A phenylalanine on a helix near the C-terminus is the most distinctive residue of the site we are looking at. It belongs to our target, a KdsC family phosphatase from Gammaproteobacteria, and the binder is a nanobody. Every structure and outcome here is computed rather than measured, with each edit's effect inferred from the modelled interface.

The target: MRDKYTGIQLVLFDVDGVLTDGGLNITSEGEIYKQFNVKDGVAIALLKAHGIRTGVVSGKQSAALDYRCKQLALDVIITGCSDKLSAAQRLVSEMNIAPSQIVFVGDDIIDLSVMDFVGVSYSPADGHVLAKRRADIILECPGGAGVAREVAEHILFSRGLSLEEMYQPLLIKDERTIVVQ

The starting nanobody: QVQLVESGGGLVQAGGSLRLSCAASGRDLNDYVLGWFRQAPGKEREFVAAIRWAYGWPYYADSVKGRFTISRDNAKNTVYLQMNSLKPEDTAVYYCAAMDETKGRLDNPENYEYWGQGTQVTVSS

Folding the sequences together gives this model.
């Protein structure tokens, strides 16, 4: 029987309140920018180096989010999504993976059904109390402060790797694209 | 230097429980992984469990998953190993050890710089 962390093949992040601090920057022309953390870029590269695909599932869409997702070369980009559970269920079929191989990071009540569906769920430290109670792991990091890095490191530590061992693939690659933060 | 002192070993019947303690001193533990290893007579030292001190993240050997729980108490600088559903094959000297969290694989005893003296656990059938 495979350990649940060894079997993880996809990590999905909510965006607002997870990859961001939950702040919205809204003008009469909509949301024109979002603030992301450079630590999350390193986390995506780290997960990719260990054969784990990455993506976002967001109820919101914006040009800033689209740009960040493309910049990070995410494997799954689901934005403007009204039904996150259905989207996750479609991924099971489309990517030929089991729910037990998916990680989801969510922070609020609209995330609960997806958190129950996946194999491992996380919540940031400042997530809603109901999300934190449903999560398998409550992070030390609040939303927007490098949540994806803590998630990536926790998964890889749970596979028996210390910090230098988990980062070794990035340390021996001399490619400028790895520094996309 | 890190000094490690184990306690809590003893004799217990199969199916029983014991809790081991490892008191650490000498340094701030935030840069360390603390682990438990065990050695039965005539066998090599075997990894049991490890914990990343700063975050409390655990890692377990397959042979003990679901039966053993590693935890730590920051205020007491102490690591615990709660051993439940004990089996005769768990009989061994249990060692507490510490490694730099950057060093390498958590289950490789060669990566651990500091070691305690060990405490005997005997599980009778």

Numbering is sequential along each chain, not by an antibody scheme. The phenylalanine is the target's Phe157, and the nanobody surrounds it with Val33 from CDR1, Arg52 and Trp57 from CDR2, and Leu106 from CDR3. CDR3 also follows the target from Gly160 to Glu165, while framework Lys65 forms a salt bridge with the target's Asp3. Each step edits the parent, meaning the best design so far.

## Step 1: R52E, P58L, R105L

We begin with R52E, P58L and R105L, and the result is a large predicted loss. In the parent, Arg52 forms a salt bridge with the target's Glu153, Pro58 grazes Phe157 and Ser158, and Arg105 lies against Gly160 and Glu165. The variant cannot be placed reliably. Removing two positive charges and adding a negative one plausibly suits this acidic surface poorly.

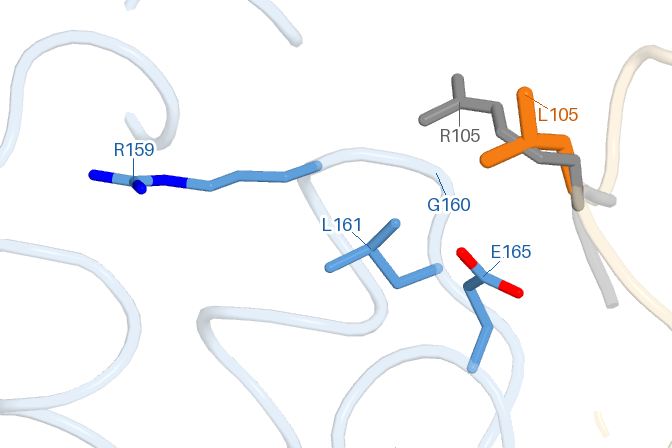
R105L near the target's Gly160 and Glu165, with the old side chain gray, the new one orange and target residues blue. Each close-up shows one of several predicted models, with close polar atoms joined by dashes; the text follows the consensus of the predictions, so the two can differ.

## Step 2: E101Y, G104A

Together, E101Y and G104A are predicted to weaken binding greatly. Both sit in CDR3. Tyr101 still touches the target's Leu163, but trades the backbone hydrogen bond there for one to Ser162. Ala104 keeps only part of glycine's bonding to Ser162, and Arg52 leaves Leu163. The loop may need glycine's flexibility.

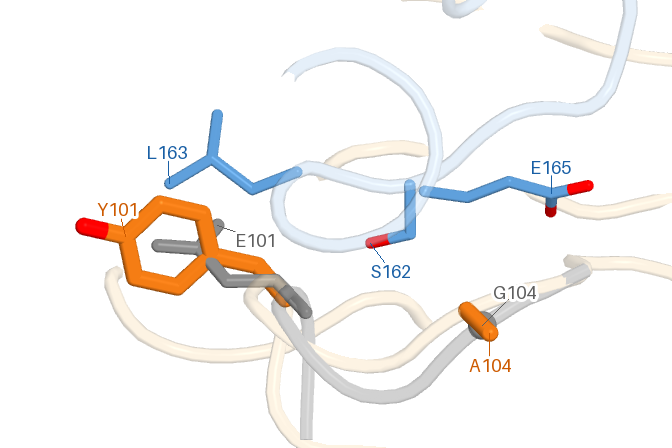
E101Y and G104A with the target's Ser162, Leu163 and Glu165.

## Step 3: Y55F, L106A

With Y55F and L106A, predicted affinity decreases sharply. The parent's Tyr55, in CDR2, rests on the target's Glu140 and Glu150, while Leu106 covers Phe157, Gly160 and Ser162. No dependable pose emerges. Alanine would leave a gap beside Phe157, though the lost tyrosine hydroxyl could also matter.

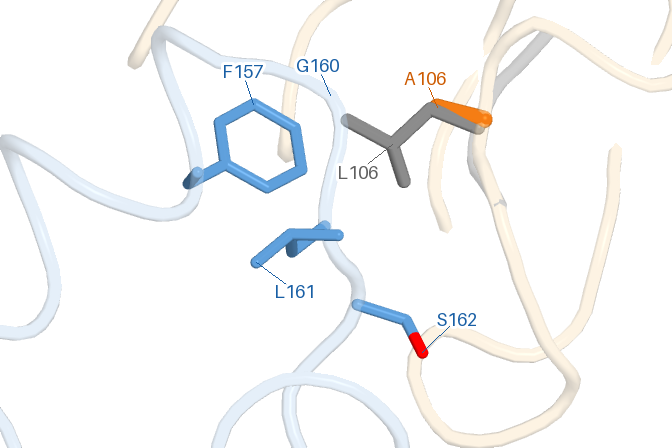
L106A with the target's Phe157, Gly160 and Ser162.

## Step 4: D28N, E101Y

Pairing D28N with E101Y gives a predicted loss. CDR1 position 28 has no lasting target contact either way. Tyr101 stays against the target's Leu163 without the backbone bond, and Thr102 replaces Arg52 against that leucine. The milder loss suggests that G104A contributes to the outcome of step 2.

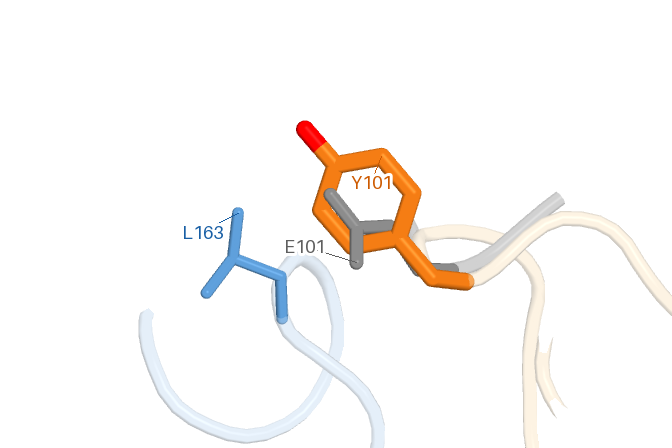
E101Y beside the target's Leu163.

## Step 5: V33P, R52T

V33P and R52T are predicted to be strongly deleterious. Both original side chains touch the target's Phe157, and the variant's placement is uncertain. Proline may distort the CDR1 backbone, and threonine is too short to reproduce arginine's reach to Glu153.

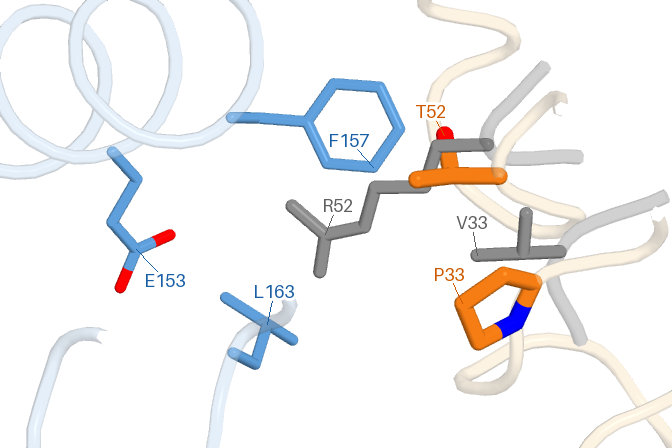
V33P and R52T with the target's Glu153, Phe157 and Leu163.

## Step 6: Y59S, L106N

Next come Y59S and L106N, for a large predicted loss. The parent's Tyr59, in CDR2, lies across the target's Ser158, Arg159 and Gly160. Without a trustworthy pose we can only infer a cause: asparagine at 106 is a polar substitute for leucine against the Phe157 ring.

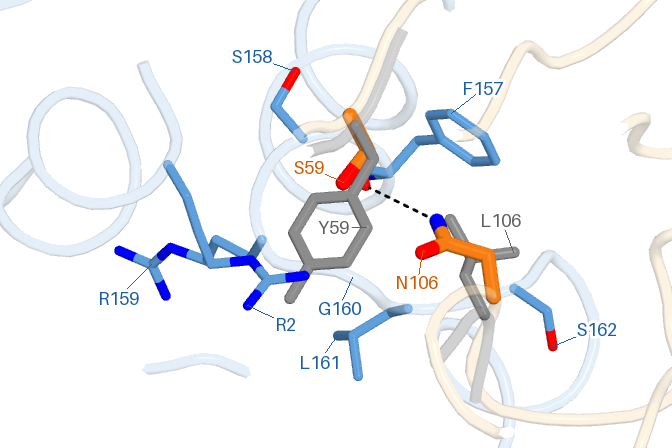
Y59S and L106N along the target's Phe157 to Ser162.

## Step 7: Y55K, R105N, L106I

Under Y55K, R105N and L106I, predicted affinity falls steeply, and the complex has no convincing arrangement. Lysine should suit the target's glutamates near position 55, but asparagine removes a charge near Glu165. Isoleucine branches closer to the backbone than leucine and may fit Phe157 less well.

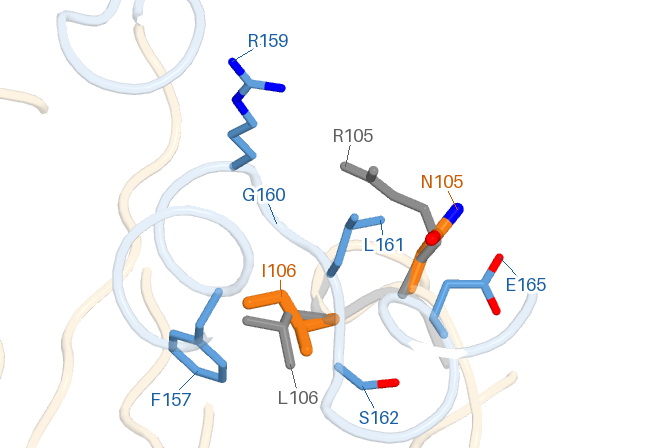
R105N and L106I with the target's Phe157, Gly160 and Glu165.

## Step 8: I51Y, R52Y, Y59F

I51Y, R52Y and Y59F, all in CDR2, are predicted to weaken binding severely. The parent's Ile51 only brushes the target's Phe157, and Arg52 lies against it. Two added rings may crowd this region, but the pose is too uncertain to tell.

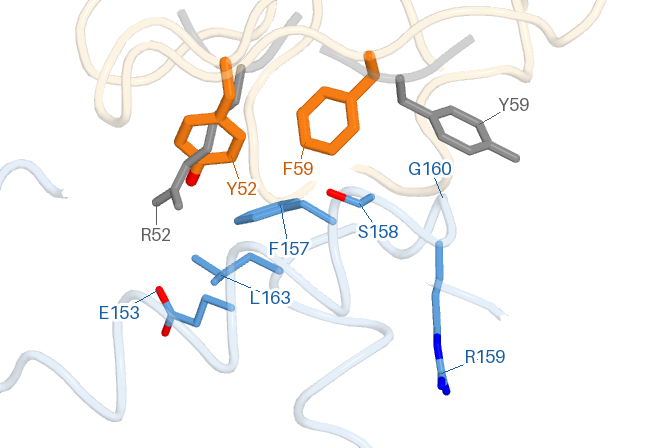
R52Y and Y59F with the target's Glu153 and Phe157 to Gly160.

## Step 9: R52N, Y55K, E101Y

R52N, Y55K and E101Y are predicted to strengthen binding. Asn52 stays on the target's Phe157 but gives up Glu153 and Leu163. Lys55 replaces tyrosine's packing with a salt bridge to Glu140, perhaps compensating. This time Tyr101 retains the backbone bond to Leu163, while Thr102 gains one to Glu164 and Lys103 bonds to Ser162.

Y55K and E101Y both appear in earlier losses, so an edit's company matters. All three edits pass into the new parent.

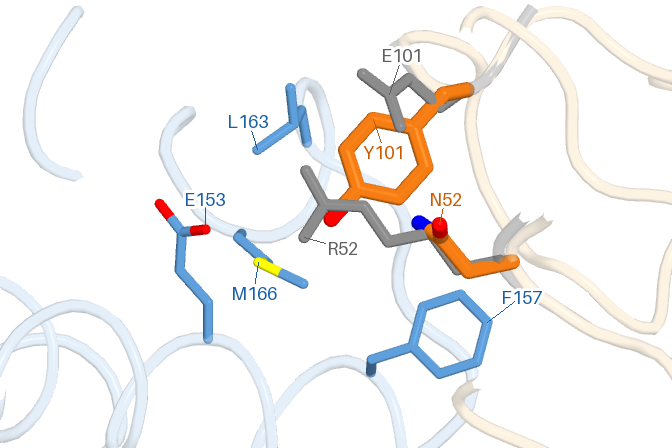
R52N and E101Y with the target's Glu153, Phe157 and Leu163.

## Step 10: N52L, Y59S

With N52L and Y59S, predicted affinity increases. Leu52 offers the target's Phe157 a nonpolar partner. Ser59 gives up tyrosine's reach to Arg159 and Gly160, and instead nestles against Phe157 and Ser158, hydrogen bonding to their backbone. A small hydroxyl plausibly suits this helix end.

The recent contacts of Thr102 and Lys103 disappear, yet both edits carry forward. In hindsight, L106N looks the likelier problem in step 6.

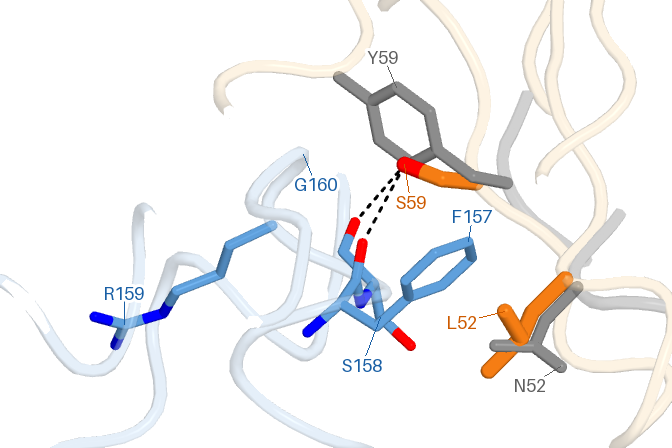
N52L and Y59S with the target's Phe157 to Gly160.

## Step 11: R105I, L106V

R105I with L106V brings a large predicted loss. Arg105 in this parent touches the target's Leu161 and Glu165, whereas isoleucine hardly reaches the surface. Val106 keeps Phe157 and the backbone bond to Gly160 but loses Leu161 and Ser162. Shorter side chains seem to leave the target's loop less covered.

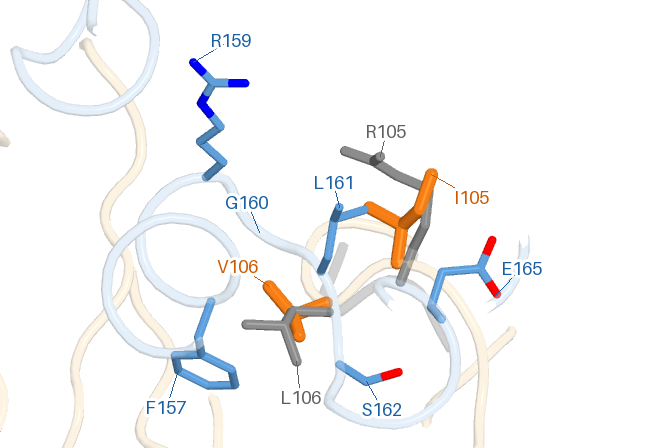
R105I and L106V with the target's Phe157, Leu161, Ser162 and Glu165.

## Step 12: V33D, Y101R, T102R

The combination of V33D, Y101R and T102R is predicted to be highly deleterious, with no reliable pose. Aspartate would put a charge against the target's Phe157. Arg101 replaces the ring resting on Leu163, and any attraction between Arg102 and Glu164 apparently fails to compensate.

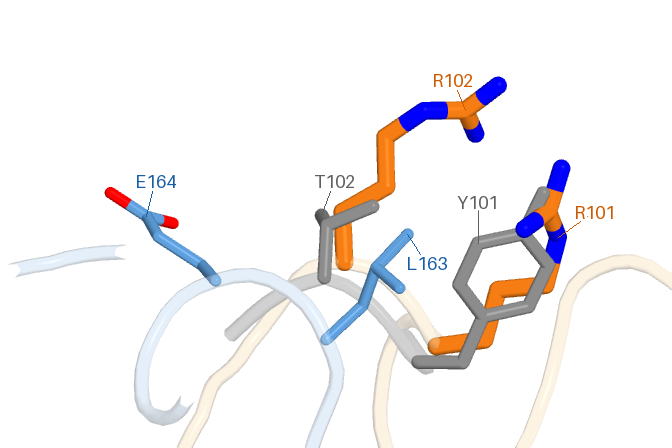
Y101R and T102R, laid onto the parent's pose, beside the target's Leu163 and Glu164.

## Step 13: A54S, M99K

A54S and M99K yield a predicted gain. CDR2 position 54 barely reaches the target's Glu140, before or after. In CDR3, Met99 only skims Ser162, whereas Lys99 hydrogen bonds to it and brings positive charge toward an acidic site. That is the more visible explanation, though it is not tested alone.

The loop's contacts shift too. Thr102 bonds to Glu164 and Gly104 to Glu165, while Tyr101 and Gly104 lose their bonds to the backbone of Leu163 and Ser162, respectively, and Arg105 leaves Glu165. Both edits join the parent.

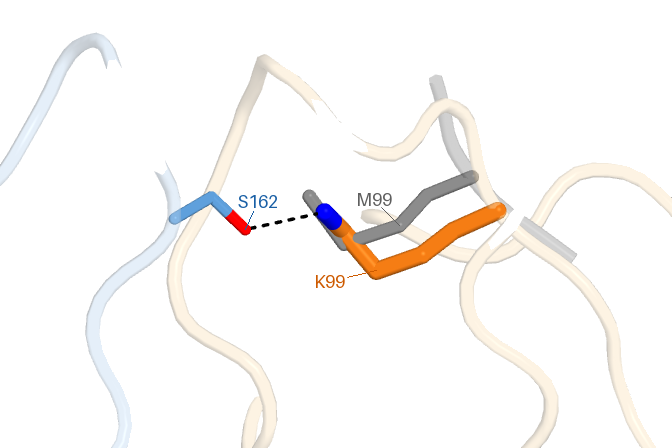
M99K beside the target's Ser162.

## Step 14: V33L, L52F, L106Y

After V33L, L52F and L106Y, predicted affinity decreases greatly. All three larger side chains still touch the target's Phe157, and Tyr106 hydrogen bonds to its backbone. But Ser59 loses its hold on Phe157, and Trp57 leaves Glu150. The extra bulk may displace these neighbours.

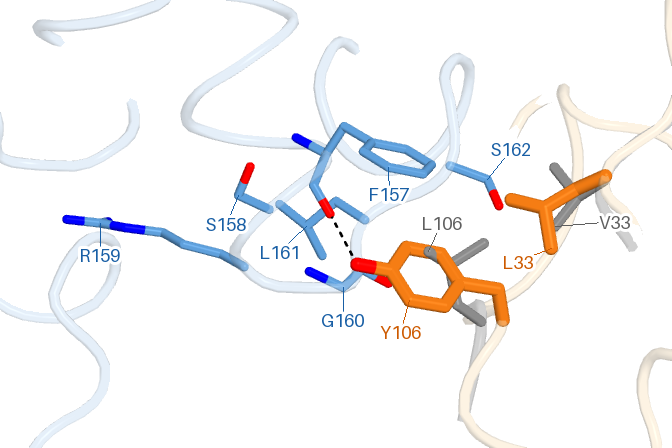
V33L and L106Y with the target's Phe157 to Ser162.

## Step 15: G104L, L106Y

For G104L and L106Y, there is a large predicted loss. Leu104 keeps the bond to the target's Ser162 but not to Glu165. Tyr106 again bonds to the Phe157 backbone and drops its backbone pairing with Gly160. Tyr101 gains contacts, but Val33 and Ser59 both leave Phe157, suggesting a disturbed fit around the ring.

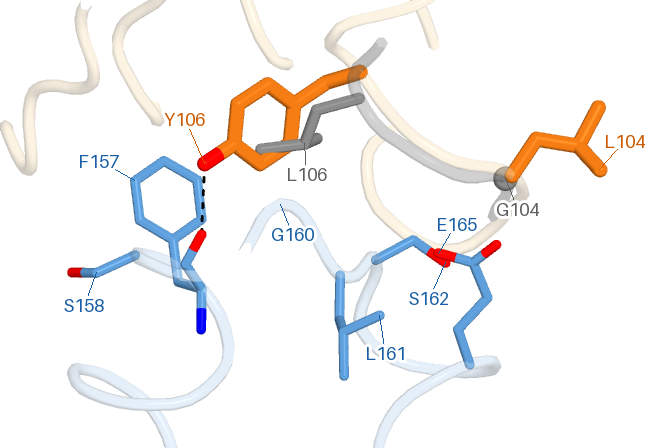
G104L and L106Y with the target's Phe157, Gly160, Ser162 and Glu165.

## Step 16: P58F, G104Y

P58F and G104Y are predicted to weaken binding considerably. Phe58, like proline, scarcely touches the target. Tyr104 loses the bond to the target's Glu165, Lys99 leaves Ser162, and Ser59 leaves Phe157. Other CDR3 residues form new backbone hydrogen bonds, so the loop may be settling into a less favorable shape.

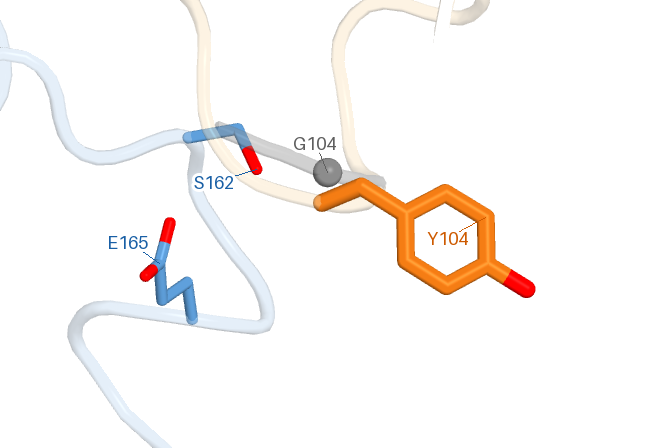
G104Y with the target's Ser162 and Glu165.

## Step 17: S59R, G104S

With S59R and G104S, predicted affinity drops a long way. Arg59 reaches past the target's Phe157 to bond with the backbone of Ser158 and Arg159. Even a small serine at 104 comes without the Glu165 bond, while Val33 loses Phe157 and Lys99 loses Ser162. This again suggests a preference for glycine.

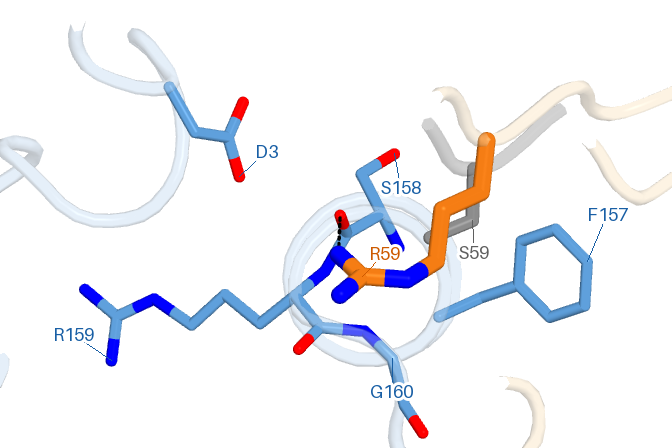
S59R with the target's Phe157 to Gly160.

## Step 18: L52S, K55R

L52S and K55R produce a large predicted loss, and the variant has no credible pose. Serine removes leucine's nonpolar surface from the target's Phe157. Arginine preserves the charge facing Glu140 but changes its shape, so either edit could contribute.

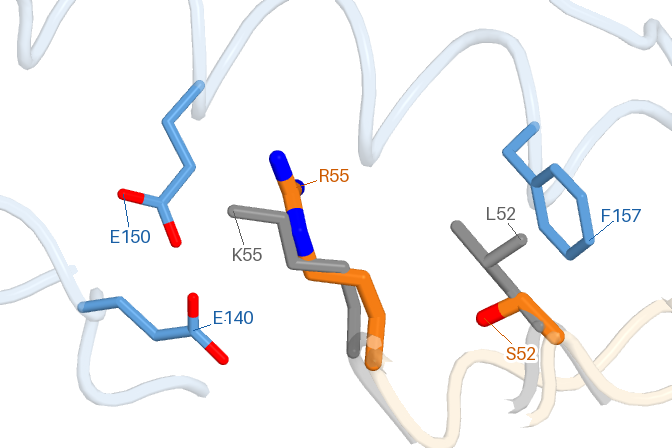
L52S and K55R with the target's Glu140, Glu150 and Phe157.

## What the target wants

The best design comes from step 13. It carries R52L, A54S, Y55K, Y59S, M99K and E101Y, has a confidently modelled interface, and shows a large predicted gain over the start.

Its sequence: QVQLVESGGGLVQAGGSLRLSCAASGRDLNDYVLGWFRQAPGKEREFVAAILWSKGWPSYADSVKGRFTISRDNAKNTVYLQMNSLKPEDTAVYYCAAKDYTKGRLDNPENYEYWGQGTQVTVSS

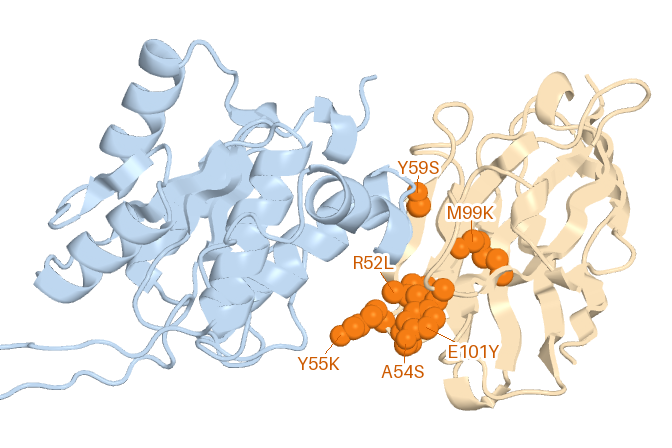
The final complex, with the target pale blue, the nanobody pale orange and the changed side chains as orange spheres.

The predictions favor surrounding the target's Phe157 with moderately sized nonpolar side chains, the nanobody's Val33, Leu52 and Leu106, plus a small Ser59 that bonds to the helix end. Trp57 lies along that helix and Lys65 pairs with the target's Asp3, though neither is tested by an edit.

Around this centre, they favor Lys55 facing the target's Glu140, Lys99 bonding to Ser162, and Tyr101 resting on Leu163. CDR3 also grips through its backbone, with Thr102 bonding to Glu164, Gly104 to Ser162 and Glu165, and Leu106 to Gly160.

Because edits always come in groups, these preferences remain inferences. Still, every variant replacing the nanobody's Val33, Gly104, Arg105 or Leu106 is predicted to bind much more weakly. The predictions therefore favor keeping those residues, and avoiding extra bulk, gaps or negative charge around the target's Phe157.